The target, Snakin-2: MQVNSNQAASYVPGNNIDCGGACHARCSLSSRPRLCKRACGSCCARCKCVPQGTSGNLDTCPCYATLTTRGGRRKCP

The starting nanobody: QVQLQESGGGLVQAGGSLRLSCAASGNIYKILLMGWYRQAPGKEREFVAGILLDGSPLYADSVKGRFTISRDNAKNTVYLQMNSLKPEDTAVYYCAVYVLLSPDDEDIYLYWGQGTQVTVSS

This is the structural model for those sequences.
């Protein structure tokens, strides 16, 4: 599952994000690192980005903010 | 499948205001985020502001306090109120929407408008 663009020439960065490395960094301050990395990895696979820092900065990867669990809560750490 | 109609760009003096609008139409199940990116000459396209389906806004640091994002879910329309404009806000502004096209399709599709020029003179 991933974000797709069906309209016009959008800039699409290469598919080369290291989700493992990015999520390792994102989750480095988590009290539950394994859970954090699993959720982050799922979100990164869909969005091809991870927000900068260990929390917040959703404006650097807006797709991450759109992902929710079945209960409507934000999925991505 | 999805069409975006943008309006509201133009030329304005520094310190002035503009309001951008973008209406989304077509076969859409949910619009998860509506927002704006901008691209100035010689620079990469950057996120400006967006608003989630639940009304939660996101802003780039460079526009916080000056720009206000809002959406009208009944009209599938996003608005960007741009106040206290500066010459560095000069760019082509692109409407962008993240959508789900059907309840059975988990993929998120990103659609772009054609862009509208905003020019802020000093």

The site centered on a helical stretch of the target, from Leu58 to Thr66. The binder covered it with Leu32 and Leu33 of CDR1, Leu52 and Leu58 of CDR2, Tyr98 of CDR3 and framework Phe47, while more of CDR3 reached the target's N-terminal segment. Numbering is sequential along each chain, not by an antibody scheme.

All structures and binding changes here were computed, and none was measured at the bench. Each candidate was made from, and compared with, the best design so far, called the parent.

## Candidate 1: Leu58, Leu110

Binder Leu58, which rested against the target's own Leu58, went to Phe, and Leu110, which grazed the target's N-terminal segment, went to His. Predicted binding was sharply reduced. No reliable pose emerged, so any explanation is tentative, but an aromatic ring may have fitted poorly at the leucine pairing.

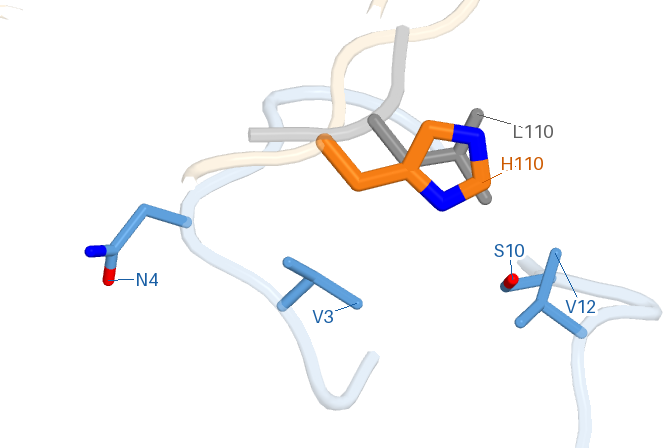
Leu110 to His near target Val3, Asn4, Ser10 and Val12, with the old side chain gray, the new one orange and the target's residues blue. Each close-up shows one of several predicted models, with close polar atoms joined by dashes; the text goes by what most predictions agree on, which may be fewer bonds.

## Candidate 2: Ser56, Leu101, Tyr111

The mutations were Ser56 to Asp, Leu101 to Val and Tyr111 to Asn. Ser56 had skimmed target Arg74, Leu101 had no lasting partner, and Tyr111 lay against target Gln7. Predicted binding was essentially unchanged, and the parent stayed. In a shifted pose, Asp56 formed a salt bridge with Arg74 while Asn111 only brushed target Asn6, so a gain and a loss may have canceled.

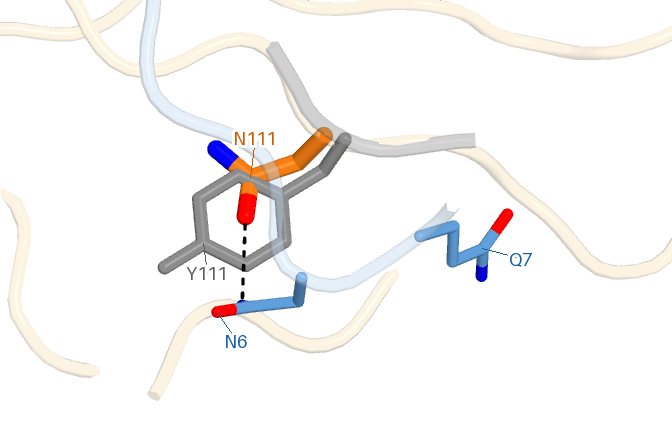
Tyr111 to Asn beside target Asn6 and Gln7.

## Candidate 3: Leu58, Ile108

Binder Leu58, partner of the target's Leu58, became Met. Ile108, lightly touching target residues including Val3, Thr66 and Leu67, became Gln. The candidate came out far behind in the prediction, with no trustworthy placement. A polar amide may suit those largely nonpolar neighbors poorly, though Met could also be responsible.

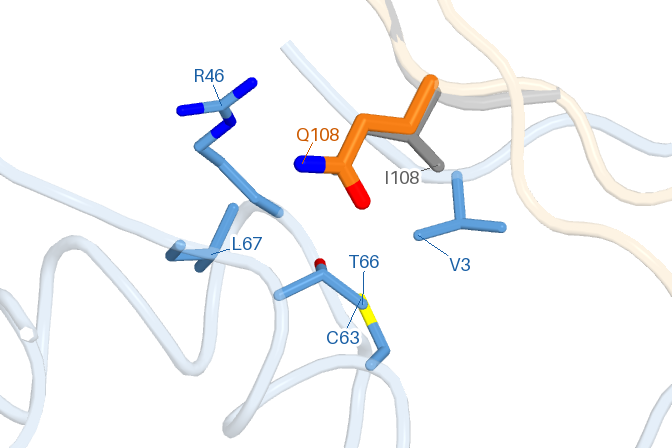
Ile108 to Gln, overlaid on the parent's pose, with target Val3, Arg46, Thr66 and Leu67.

## Candidate 4: Leu33, Tyr59, Leu101

This candidate combined Leu33 to Ala, Tyr59 to Arg and Leu101 to Phe. Leu33 had pressed on target Thr66, Tyr59 had grazed target Asp59, and Leu101 had no stable contact. Predicted affinity fell steeply and the pose became uncertain. One possible cause is that Ala left a gap over the helix.

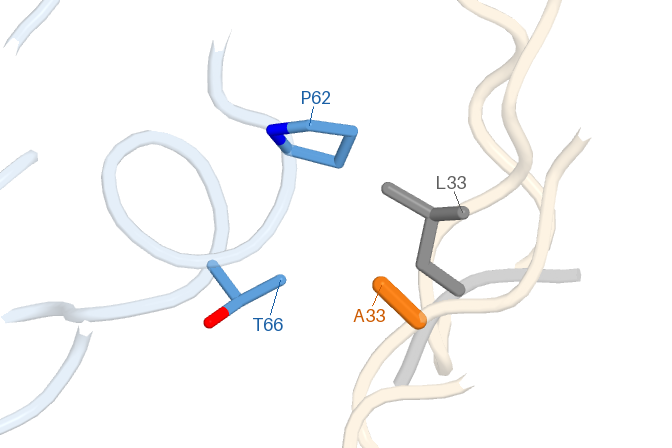
Leu33 to Ala opposite target Pro62 and Thr66.

## Candidate 5: Leu52, Asp54, Ile108

Leu52, which covered target Ala65 and Thr66, changed to Tyr. Asp54, without a steady partner, and Ile108, loosely near target Val3 and Leu67, both changed to Glu. The set was computed to be strongly unfavorable and gave no dependable complex. Tyr may have crowded the helix, or Glu108 may have put charge among nonpolar groups.

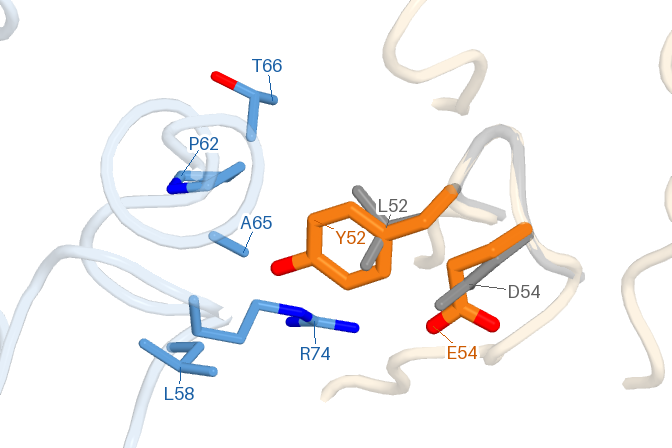
Leu52 to Tyr and Asp54 to Glu, overlaid on the parent's pose, with target Ala65, Thr66 and Arg74.

## Candidate 6: Leu52, Tyr109, Leu110

Leu52 went to His over target Ala65 and Thr66. Along the target's N-terminal segment, Tyr109, which leaned on Asn4, went to Arg, and the lightly touching Leu110 went to Ile. These mutations were predicted to diminish binding greatly, leaving the placement unresolved. Losing nonpolar cover at 52 or the ring at 109 could explain it.

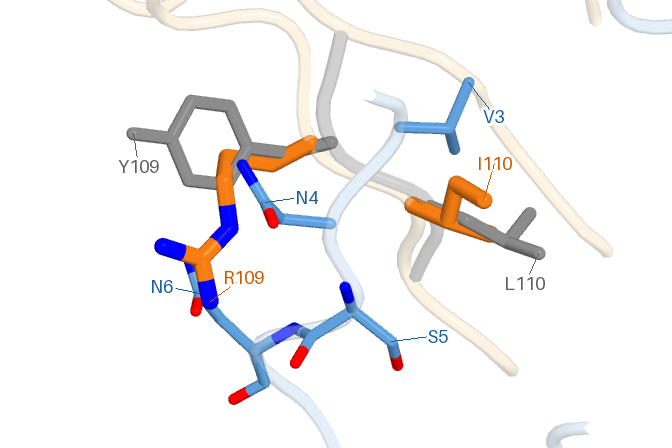
Leu110 to Ile and Tyr109 to Arg, overlaid on the parent's pose, along target Val3 to Asn6.

## Candidate 7: Leu32

The only mutation was Leu32 to Arg, at a residue resting on target Thr66. Predicted binding held about level, and the parent was kept. Arg32 retained that contact and hydrogen-bonded to target Thr68, but binder Leu52 lost its hold on Thr66, perhaps offsetting the gain.

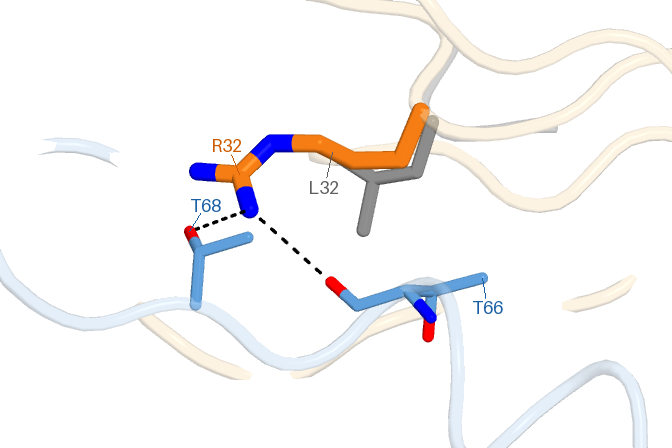
Leu32 to Arg with target Thr66 and Thr68.

## Candidate 8: Leu32, Ser56, Leu100

Here Leu32 became Asn, Ser56 became Glu and Leu100 became Arg. The old residues had, respectively, rested on target Thr66, skimmed target Arg74 and found no regular partner. Predicted affinity rose substantially, making this the new parent.

Asn32 stayed against Thr66 and hydrogen-bonded to its backbone. Glu56 formed a salt bridge with Arg74, and Arg100 lay along target Arg70, bonding to its backbone. Binder Leu33 also reached target Pro62, and binder Glu106 traded a backbone bond to target Arg46 for contact with Arg70 and a salt bridge to target Lys75. Leu52 slipped off Thr66. The gain probably came from giving the polar loop after the helix matching partners, though no single mutation can be credited.

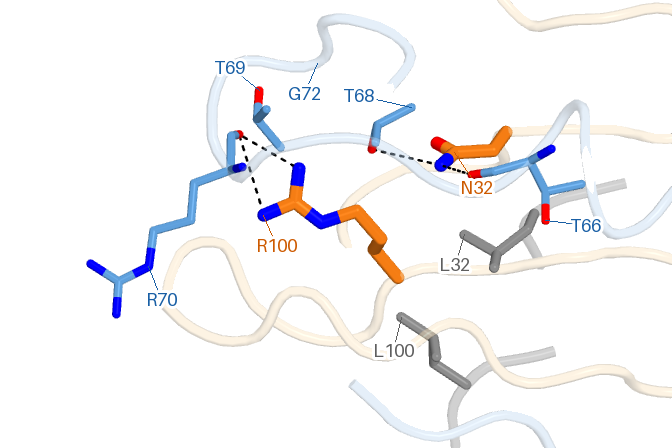
Leu32 to Asn and Leu100 to Arg with target Thr66, Thr68, Thr69 and Arg70.

## Candidate 9: Leu58, Tyr98, Asp107

The mutations were Leu58 to Met, Tyr98 to Arg and Asp107 to Glu. Leu58 had met its target namesake, Tyr98 had covered target Cys63 and Thr66, and Asp107 had hydrogen-bonded to the backbone of target Met1 and Gln2. In the prediction, the candidate trailed far behind and lacked a credible pose. Replacing a ring on the helix with a flexible, charged chain is one plausible cause.

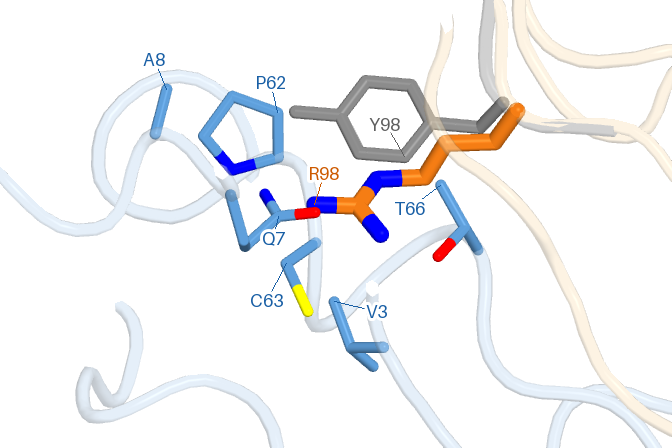
Tyr98 to Arg, overlaid on the parent's pose, near target Pro62, Cys63 and Thr66.

## Candidate 10: Asn32, Arg100

Asn32 returned to Leu and Arg100 went to Gly, altering the residues bonded to the backbone of target Thr66 and Arg70. Predicted binding was reduced. Leu32 still touched Thr66 but made no hydrogen bond, and Gly100 had no steady contact. The pose shifted, Leu33 left target Pro62, and Glu106 lost target Arg70 and Lys75. Since Glu56 remained, Asn32, Arg100 or both likely helped hold the parent's arrangement.

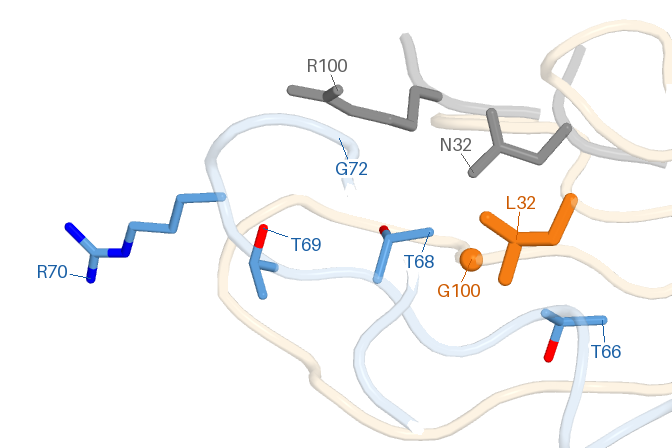
Asn32 to Leu and Arg100 to Gly near target Thr66, Thr68 and Arg70.

## Candidate 11: Asp107

Asp107, hydrogen-bonded to the backbone of target Met1 and Gln2, was changed to Ile. This alone was predicted to diminish binding severely, and no convincing complex formed. An Ile side chain cannot make hydrogen bonds, which suggests that polarity mattered here.

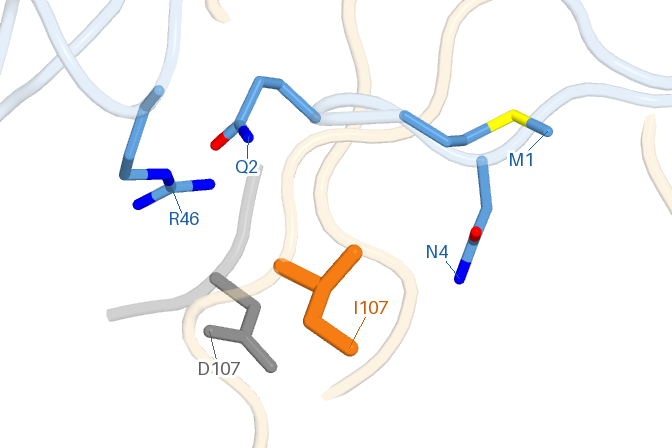
Asp107 to Ile near target Met1, Gln2, Asn4 and Arg46.

## Candidate 12: Asn32, Tyr98, Ile108

Asn32 to Thr, Tyr98 to Lys and Ile108 to Arg all altered residues touching target Thr66. Tyr98 also met target Cys63, and Ile108 shared a backbone hydrogen bond with target Gln2. Predicted affinity dropped a long way, with no settled pose. Two new positive charges may have been poor substitutes for close nonpolar packing.

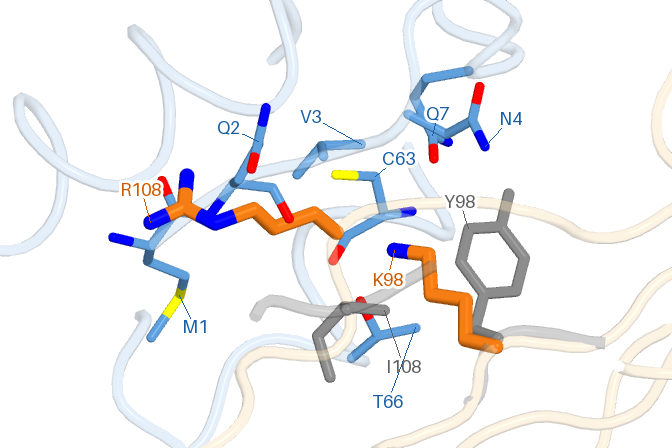
Tyr98 to Lys and Ile108 to Arg, overlaid on the parent's pose, with target Gln2, Val3, Cys63 and Thr66.

## Candidate 13: Tyr59

Binder Tyr59, in marginal contact with target Asp59, became Asn. Predicted binding was improved, and the mutation was carried forward. Asn59 was just as peripheral, while binder Ile108 gained a contact with target Leu67. The local contacts do not explain the improvement, which may have been indirect.

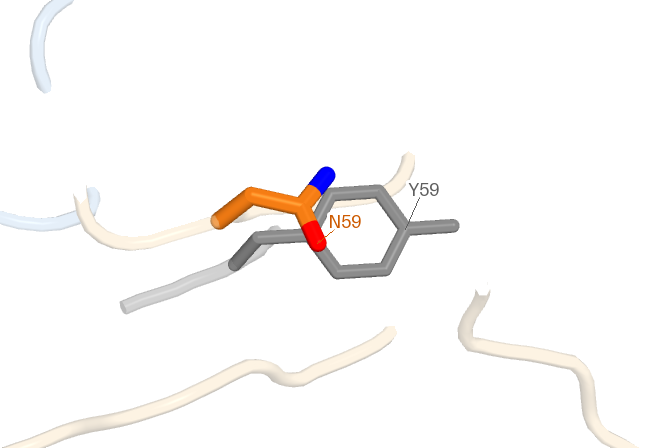
Tyr59 to Asn, with no target residue close enough to draw.

## Candidate 14: Leu33

Leu33, seated against target Pro62 and Thr66, went to Trp. The swap was computed to be highly unfavorable and left the docking uncertain. The large indole probably did not fit the space that leucine filled.

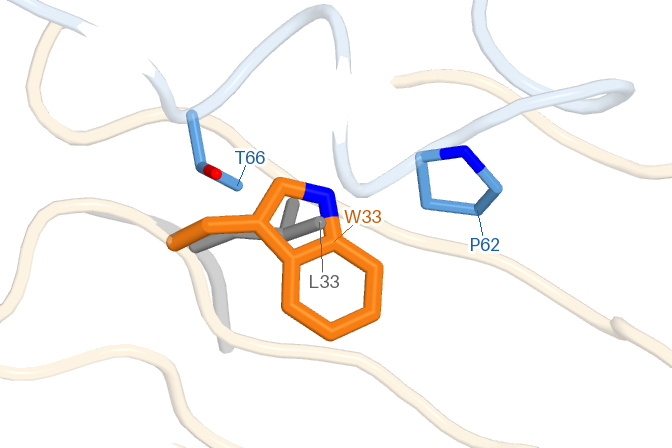
Leu33 to Trp, overlaid on the parent's pose, against target Pro62 and Thr66.

## Candidate 15: Leu33, Tyr98

Leu33 became Ser and Tyr98 became Phe, where they had together covered target Pro62, Cys63 and Thr66. This candidate came out well behind in the prediction, with no reliable pose. Along with the Ala and Trp variants, it hints that position 33 needs a medium-sized hydrophobe, although losing the Tyr hydroxyl may also have mattered.

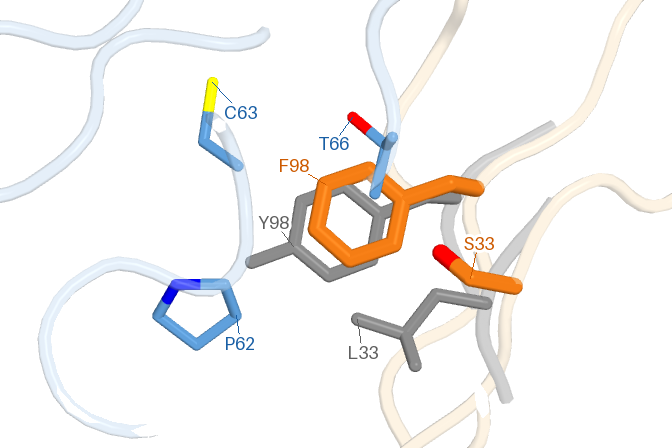
Tyr98 to Phe and Leu33 to Ser, overlaid on the parent's pose, with target Pro62, Cys63 and Thr66.

## Candidate 16: Glu106, Ile108, Leu110

In CDR3, Glu106 went to Thr, Ile108 to Lys and Leu110 to Phe. On the target, Glu106 had engaged Arg70 and Lys75, Ile108 had nestled against Thr66 and Leu67, and Leu110 had brushed Gln2, Ala8 and Ala9. Predicted binding was greatly reduced and the placement doubtful. Removing an acid and adding a base near a positive loop may have been costly.

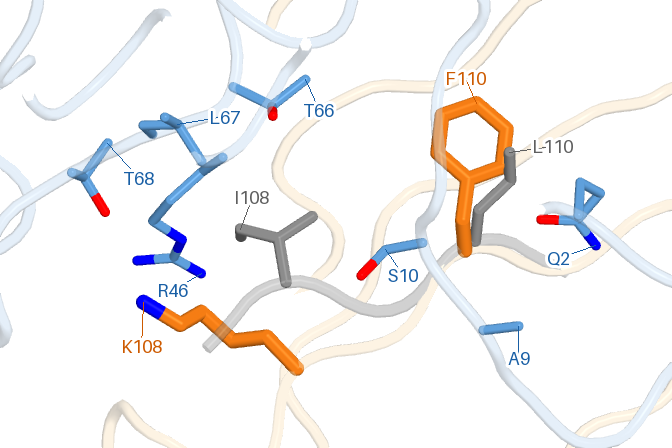
Leu110 to Phe and Ile108 to Lys, overlaid on the parent's pose, with target Gln2, Ala9, Thr66 and Leu67.

## Candidate 17: Glu106, Ile108

Glu106, salt-bridged to target Lys75, became Gln, and Ile108, against target Thr66 and Leu67, became Lys. Predicted affinity fell heavily, again without a dependable pose. Gln keeps the shape of Glu but not its charge, so the lost salt bridge, the charge at 108 or both could be responsible.

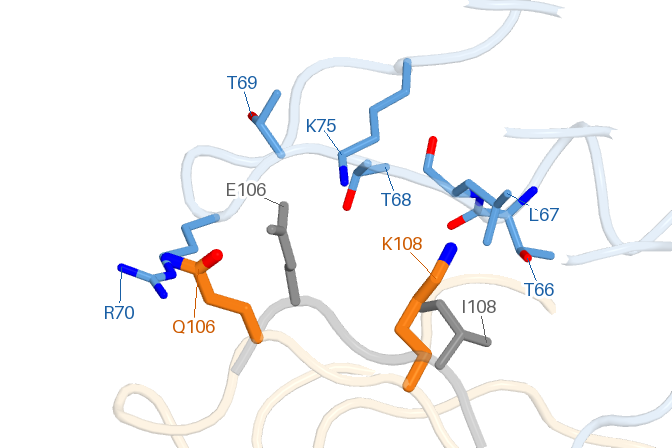
Ile108 to Lys and Glu106 to Gln, overlaid on the parent's pose, with target Thr66, Leu67, Arg70 and Lys75.

## Candidate 18: Lys30, Tyr109

Lys30, which had no persistent contact, went to Thr, and Tyr109, by now against target Ala8, went to Trp. The pair was predicted to boost binding and was kept. Trp109 lay against target Asn4, while Thr30 remained unengaged. Binder Glu106 added a contact with target Thr69, and Asp107 lost a salt bridge to target Arg46. The broader ring may have supported the N-terminal segment better, but the two mutations were not tested separately.

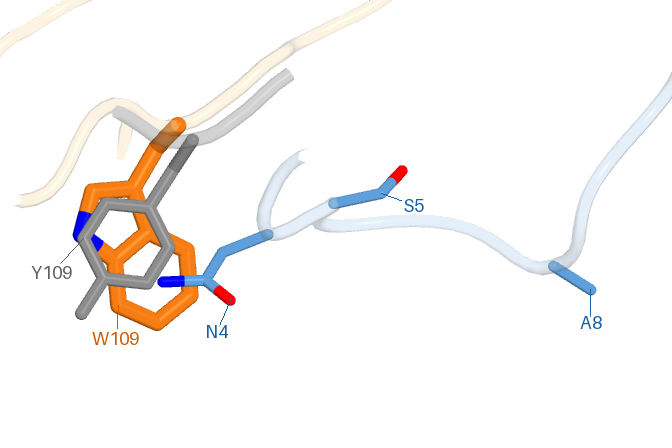
Tyr109 to Trp beside target Asn4, Ser5 and Ala8.

## What this target wants

Candidate 18 was the best design overall, far ahead of the start in the prediction and with a confidently modeled interface. It carried Thr30, Asn32, Glu56, Asn59, Arg100 and Trp109.

Its sequence: QVQLQESGGGLVQAGGSLRLSCAASGNIYTINLMGWYRQAPGKEREFVAGILLDGEPLNADSVKGRFTISRDNAKNTVYLQMNSLKPEDTAVYYCAVYVRLSPDDEDIWLYWGQGTQVTVSS

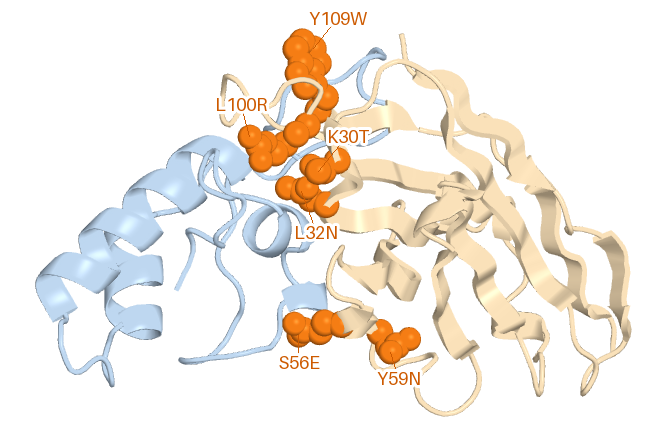
The final complex, with the target pale blue, the binder pale orange and side chains that differ from the start as orange spheres.

On the target's helix, the predictions favor close-fitting, mostly nonpolar cover from binder Leu33, Phe47, Leu52, Leu58 and Tyr98, with Ile108 spanning target Val3, Thr66 and Leu67. At the helix's end and the basic loop beyond, they favor polar partners: Asn32 and Arg100 for exposed backbone, Asp54 and Glu56 for target Arg74, and Glu106 for target Lys75. Along the target's N-terminal segment, the favored design offered aromatics at 109 and 111 and backbone hydrogen bonds from 108 and 110. Asn was preferred to Tyr at 59.

The clearest things to avoid, each predicted to be costly on its own, are a bulky Trp at 33 and a nonpolar Ile at 107. Evidence from combined mutations also argues against shrinking Leu33, replacing Leu52 or Leu58, neutralizing Glu106, and putting charge at 98 or 108.